# Shaping a minibinder for 5-carboxymethyl-2-hydroxymuconate Delta-isomerase

The target is 5-carboxymethyl-2-hydroxymuconate Delta-isomerase from Flavobacterium.

Target sequence: MPNFIIDCSENVTRLKTTAEIMQEVFDAALSTNLFTLPEIKVRINAFSDYNNGNTQEDFIHVFGYIMEGRNAEQKGNLSKVIVTKLKDLLPQVPSISMNIQDFEKESYFNSKSI

Starting binder sequence: GARPFTDEEISRFVAAAMRELYEEAEREGKLKFKDEDDREETYLKYFDKVRDAWFKWYAENKGKDLSEKDRAKALRMIAQHFYDLFEEYFGQ

The two are predicted to dock like this:
């Protein structure tokens, strides 16, 4: 059940629409073949107030939350593909990064399992 | 210059590929899954096959490279049609 939460500087959404940015992340995740299409969830937050090393330079950071069970190579490829696609989409953004954290299977529940 | 592909063309390709996969799985007695992990692994395996088959077919029969944007759009269409058919054939 992958959730990709995109934090970015507000100016980024003026370079590409939020829909375009979210679709790029969705398509990148889909391309890894780690997830079925309907389980991929993407959303975006744009920040007008932030501090990046005492500057206001543009940034994008993706928080990836996925079900446990993938190895380091799979997770590394996932983050690399997403960051690469975002860099291609938005080459003028100097700071693009991503982390991945696992959900524990024992504590995860989805309403579709009812 | 014209549209490189349509949803209908992808739908027909995926339907034909899925029918072949289902018939093969039926002949081999592989229509039932042990658990959700087995189902997901099978889904991803079959999707990988259908996706690769379409891109190979496209390269061989259309003679054009797809732009990154068109490749992503094709992948999305393939994935949606594949999901719907997998649920139909193996979901119930």
């Amino acid at each position: 059940m992958p959730n990709f939460i995109i934090d970015c500087s507000e100016n980024v959404t003026r370079l590409k629409t939020t829909a375009e940015i979210m679709q790029e992340v969705f398509d990148a995740a889909l391309s890894t073949n780690l997830f079925t299409l309907p389980e991929i969830k993407v959303r975006i937050n744009a920040f007008s107030d932030y501090n990046n090393g005492n500057t206001q330079e543009d940034f994008i950071h993706v928080f990836g939350y996925i079900m446990e069970g993938r190895n380091a190579e799979q997770k590394g490829n996932l983050s690399k593909v997403i960051v690469t696609k975002l860099k291609d989409l938005l080459p003028q953004v100097p700071s693009i990064s991503m982390n991945i954290q696992d959900f524990e299977k024992e504590s995860y529940f989805n309403s579709k399992s009812i | 210059g014209a549209r490189p592909f349509t949803d209908e063309e992808i739908s027909r390709f995926v339907a034909a590929a899925m029918r072949e996969l289902y018939e093969e799985a039926e002949r081999e007695g592989k229509l039932k899954f042990k658990d959700e992990d087995d189902r997901e692994e099978t889904y991803l395996k079959y999707f990988d096959k259908v996706r690769d088959a379409w891109f190979k077919w496209y390269a061989e029969n259309k003679g054009k490279d797809l732009s990154e944007k068109d490749r992503a759009k094709a992948l999305r269409m393939i994935a949606q049609h594949f999901y719907d058919l997998f649920e139909e054939y193996f979901g119930q």

Every structure here is computed, and every verdict on binding is inferred from those models, never measured.

## Helix 3 at the target's D27, and sites on helix 2

The binder's R76 lies against the target's Q23 and D27, forming a salt bridge with the latter. Would R76→Y compromise the binder's hold? Yes, severely, the prediction says. The design finds no reliable pose, plausibly because neutral tyrosine cannot replace arginine's pairing with aspartate. The starting design remains the incumbent, our best so far.

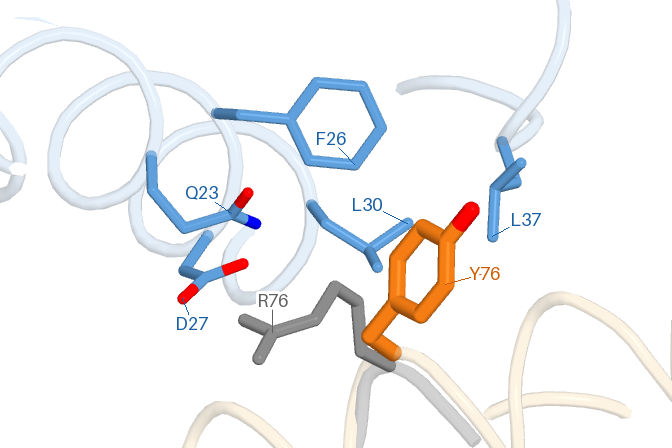
R76→Y, with the old side chain gray, the new one orange, and the target's Q23, F26, D27, L30 and L37 blue. Dashes in these pictures mark polar contacts in a single prediction; only those that persist from model to model count as bonds in the text.

The binder's T42, on helix 2, has no lasting contact with the target. Would you call T42→V beneficial, detrimental or neutral? Neutral, as modelled, so we keep the incumbent. Valine is similar in size and also stays off the target.

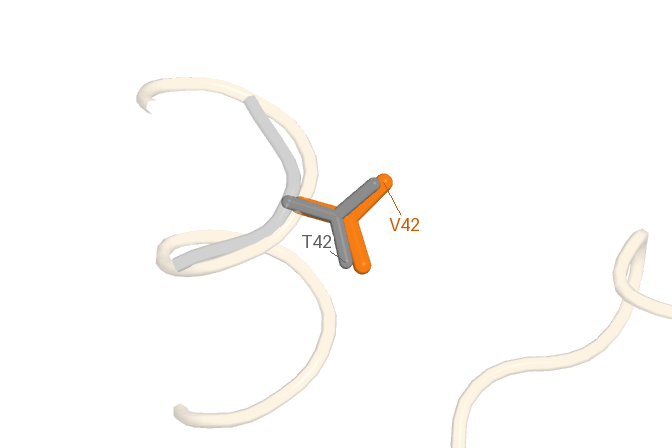
T42→V, with no target residue near enough to show.

The binder's F47 only grazes the target's N33. Is binding better if F47→S accompanies R76→Y, which again removes the partner of the target's D27? No, it is predicted to be far worse. No dependable pose emerges, but R76→Y does that alone, so we learn little about serine.

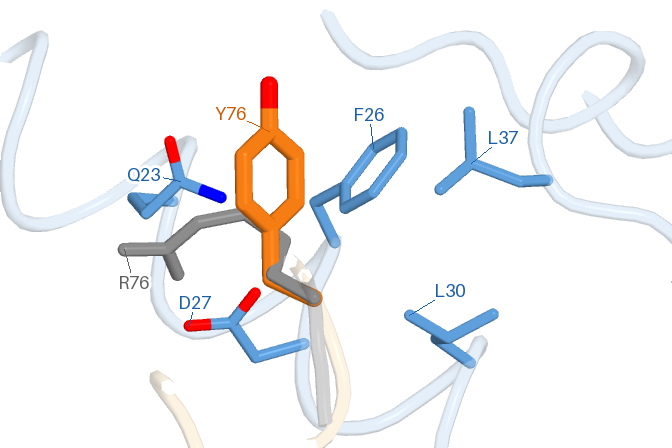
R76→Y, laid onto the earlier design's pose, near the target's Q23, F26 and D27.

## The charges of helix 2, and sites on helix 1

The binder's E40 forms a salt bridge with the target's R70 but sits near the target's negative E39. How does E40→K look? Promising: predicted binding improves, and this becomes the incumbent. Lysine reverses the arrangement, pairing with E39 while lying near positive R70. Apparently E39 is the more important charge to complement.

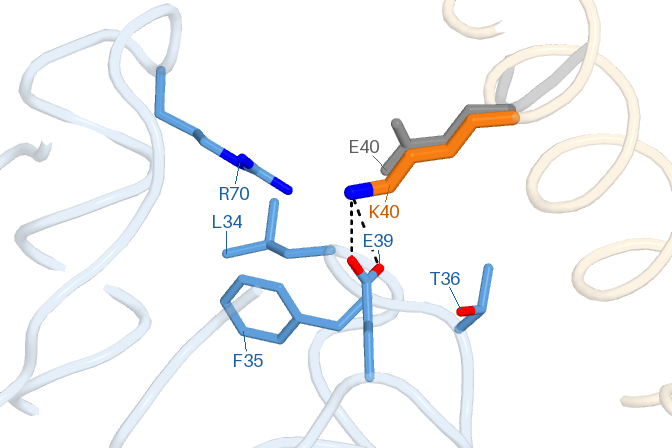
E40→K among the target's L34, F35, T36, E39 and R70.

On the binder's helix 1, neither E9 nor E28 steadily touches the target. Would E9→G with E28→Q loosen the hold? Unlikely; the modelled hold tightens, and both edits carry forward. The new residues also stay clear, while the binder's L44 loses its backbone hydrogen bond to the target's N33, and the binder's R76 its packing against the target's D27. These contacts do not explain the gain.

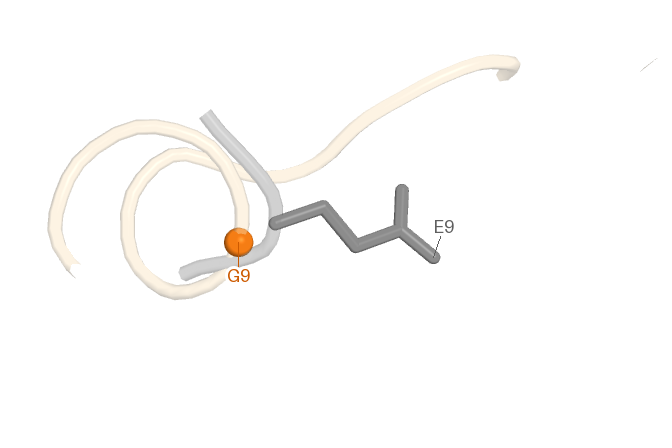
E9→G, with no target residue in view.

The binder's D37 and K40 form salt bridges with the target's K105 and E39, respectively. Is D37→S with K40→H helpful, harmful or neutral? Harmful, by prediction. Serine loses K105, and histidine offers E39 a hydrogen bond instead. The contacts lost in the previous design return, but probably cannot make up for the missing charge pairs.

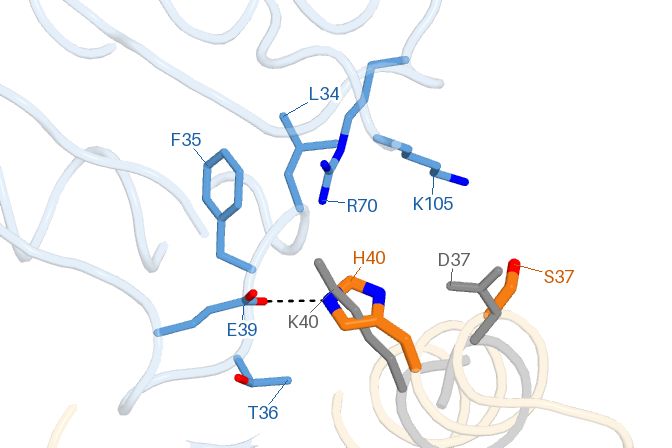
K40→H and D37→S near the target's E39, R70 and K105.

## Across helices 2 and 3

The binder's R76 still pairs with the target's D27, and the binder's Y83 rests on the target's P38. Does R76→Y with Y83→Q improve binding? No, the computed result is far worse. Tyrosine settles against the target's F26 and glutamine keeps P38, but the salt bridge is gone. That loss is the likely culprit, as in the earlier tyrosine designs.

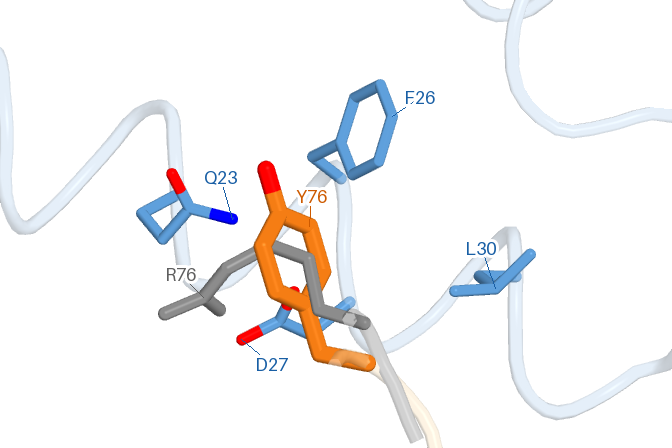
R76→Y beside the target's Q23, F26, D27 and L30.

The binder's loop residue L31 has no steady target partner, whereas its K40 pairs with the target's E39. What do you make of L31→K with K40→E? It looks poor; predicted binding deteriorates. K31 stays off the target, and E40 regains the target's R70 at the price of sitting beside E39. This fits a preference for lysine at 40, though the loop edit may contribute.

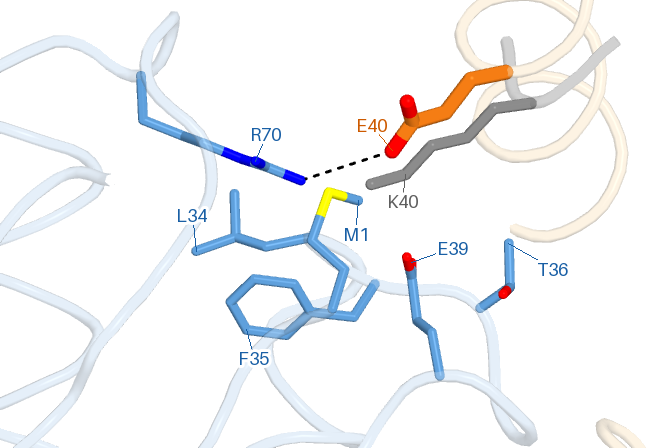
K40→E near the target's L34, T36, E39 and R70.

The binder's D37 pairs with the target's K105, and the binder's A72 nestles against the target's D27. Would D37→E with A72→G weaken the hold? Yes, it is expected to. Glutamate keeps the charge yet loses the bridge, suggesting that length matters. Glycine only brushes D27 and may destabilize the helix, and the binder's A79 and Q80 slip off the target's L37. Either edit could be responsible.

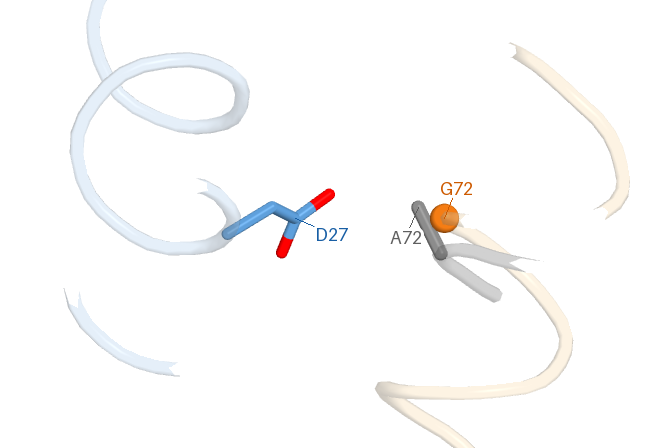
A72→G beside the target's D27.

The binder's L75 lies against the target's L30 and S31, and the binder's Q80 against the target's L37. Is L75→A with Q80→L a gain, a loss or neither? A predicted loss. L80 still meets L37, but A75 hardly reaches L30, so shrinking the hydrophobic side chain at 75 seems the likelier cause.

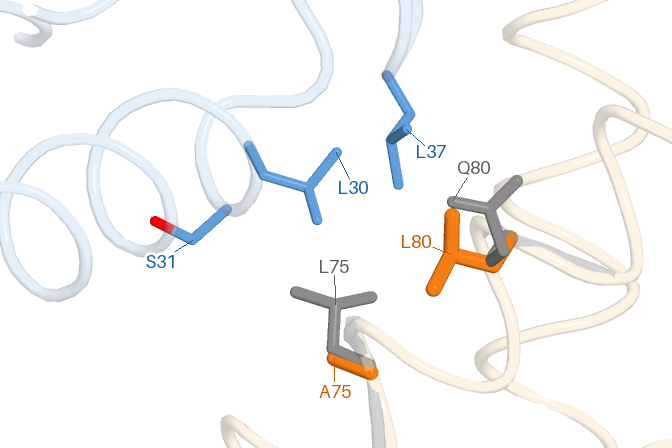
L75→A and Q80→L with the target's L30, S31 and L37.

## Around the target's N33 loop

The binder's Y22 makes no steady target contact, and its D48 just skims the target's N33. Does the binder do better with Y22→F and D48→Q? Yes, predicted binding is better, and the incumbent takes both edits. F22 stays away and Q48 still skims N33. The binder's L44 recovers its backbone hydrogen bond to N33, while its A79 and Q80 leave the target's L37. The recovered bond may help, but neither edit can claim the credit.

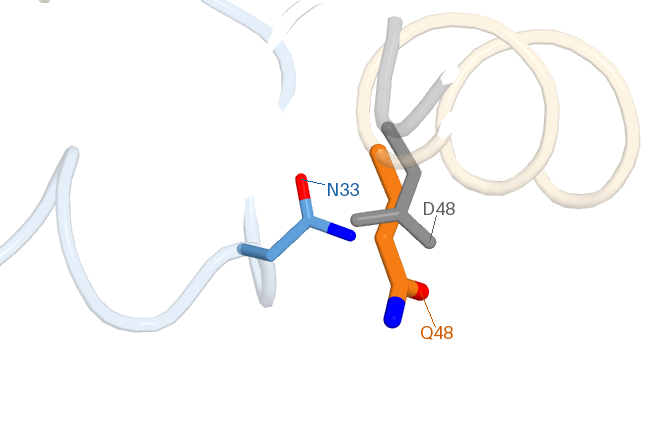
D48→Q beside the target's N33.

Besides making that bond, the binder's L44 lies along the target's N33 through T36, while the binder's R76 holds the target's Q23 and D27. How does L44→M with R76→S look? Very poor; modelled binding falls sharply, with no trustworthy pose. Removing arginine again offers a likely reason, so we cannot judge methionine separately.

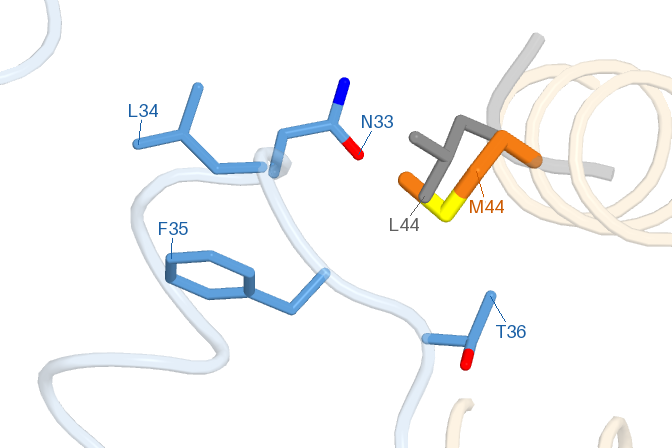
L44→M along the target's N33, L34, F35 and T36.

## Around the edges of the contact face

The binder's E87, on helix 3, has no stable contact with the target. Would E87→M compromise the hold? Yes, greatly, according to the prediction. Methionine makes no steady contact either, yet the binder's D37 loses the target's K105, and the binder's L44 loses its bond and packing with the target's N33. An indirect shift in fold or docking is possible, but the cause is unclear.

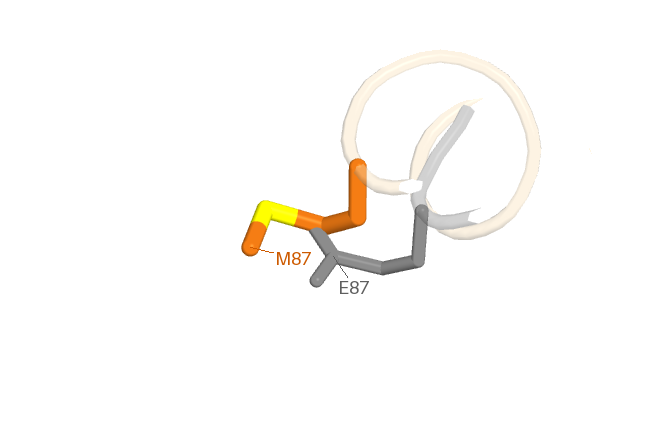
E87→M, with no target residue close enough to draw.

The binder's K64 sits in a loop, also without a steady target partner. Is K64→Q beneficial, detrimental or neutral? Computed binding stays about the same, so the incumbent stands. Glutamine likewise stays off the target, suggesting that this charge matters little.

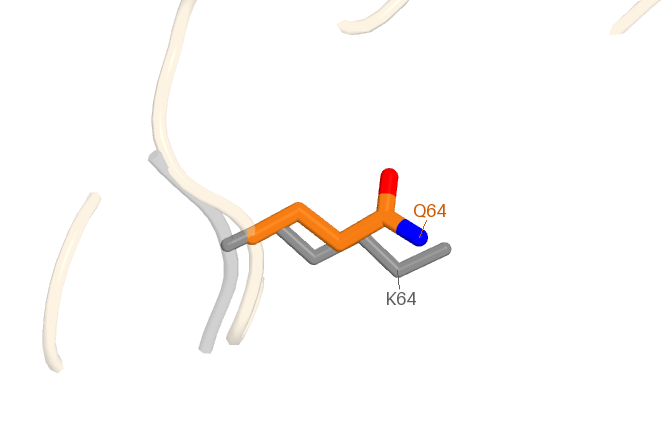
K64→Q, with no target residue in range.

The binder's M18, Y46 and F90, one on each helix, all lack steady target contacts. Is binding better with M18→A, Y46→L and F90→Y? Yes, it is predicted to be, and all three join the incumbent. None engages the target directly, but the binder's A79 and Q80 regain the target's L37, and the target's T36 trades the binder's L44 for its Y83. Perhaps the helices settle differently; no single edit is isolated.

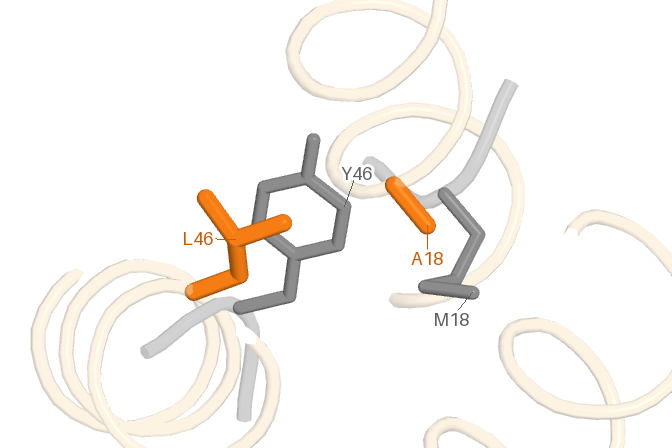
M18→A and Y46→L, with no target residue near enough to appear.

## Along the target from N33 to E39

On the binder, L44 meets the target's N33 and L34, R51 grazes the target's S31 and N33, and Y83 covers the target's T36 and P38. What are the prospects for L44→F, R51→H and Y83→R together? Very poor; predicted binding drops steeply, and no convincing pose remains. Phenylalanine may crowd the loop, or arginine may fit poorly where a ring lay, but we cannot separate the edits.

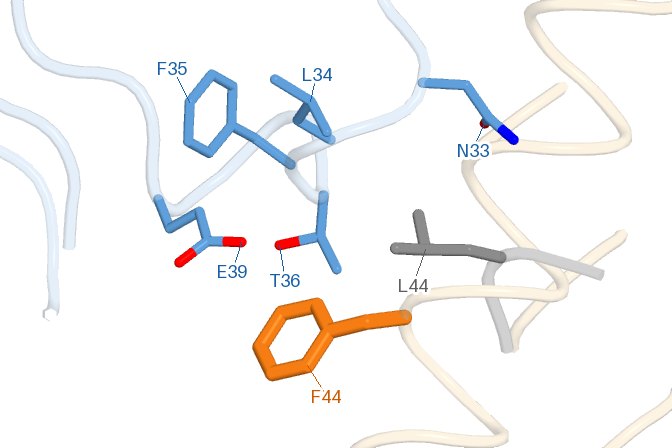
L44→F, laid onto the earlier design's pose, near the target's N33, L34, F35 and T36.

The binder's K40 pairs with the target's E39, and the binder's Q48 now hydrogen-bonds to the target's N33. Would K40→D with Q48→F undermine the hold? Yes, the expected damage is large, and the pose becomes uncertain. Aspartate probably repels E39, and phenylalanine's side chain cannot make glutamine's hydrogen bond; either or both may matter.

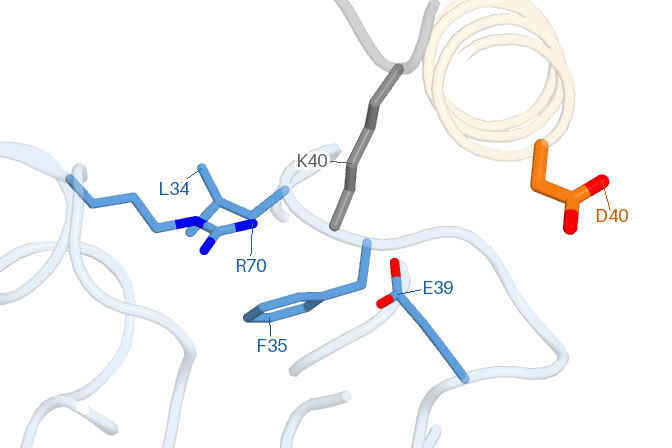
K40→D, laid onto the earlier design's pose, near the target's E39 and R70.

## The whole interface

The best design carries E9→G, M18→A, Y22→F, E28→Q, E40→K, Y46→L, D48→Q and F90→Y. Its interface is modelled with confidence, and it is predicted to bind far better than the start.

Final binder sequence: GARPFTDEGISRFVAAAARELFEEAERQGKLKFKDEDDRKETYLKLFQKVRDAWFKWYAENKGKDLSEKDRAKALRMIAQHFYDLFEEYYGQ

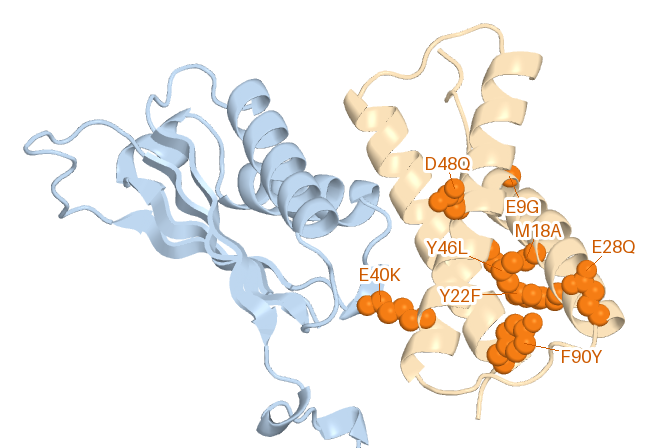
The final complex, with the target pale blue, the binder pale orange, and side chains that differ from the start as orange spheres.

So what does this target want? On the binder's helix 3, the predictions favor arginine at 76, paired with the target's D27. Around it they favor a snug, largely nonpolar face: A72 against the target's D27, L75 and A79 over the target's L30, Q80 beside the target's L37, and Y83 on the target's T36 and P38.

On helix 2, they favor a short acid at 37 for the target's K105 and lysine at 40 for the target's E39. The binder's Y43 and L44 cover the target's N33 to T36 loop, and glutamine at 48 offers N33 a hydrogen bond. Of these preferences, only those at 40 and 76 rest on single edits.

The predictions argue against replacing the binder's R76 or putting an acid at 40 and, less certainly, against trimming 72 or 75 or placing bulky rings at 44 or 48. They also favor care away from the contact face, where several combinations help but E87→M alone is very costly.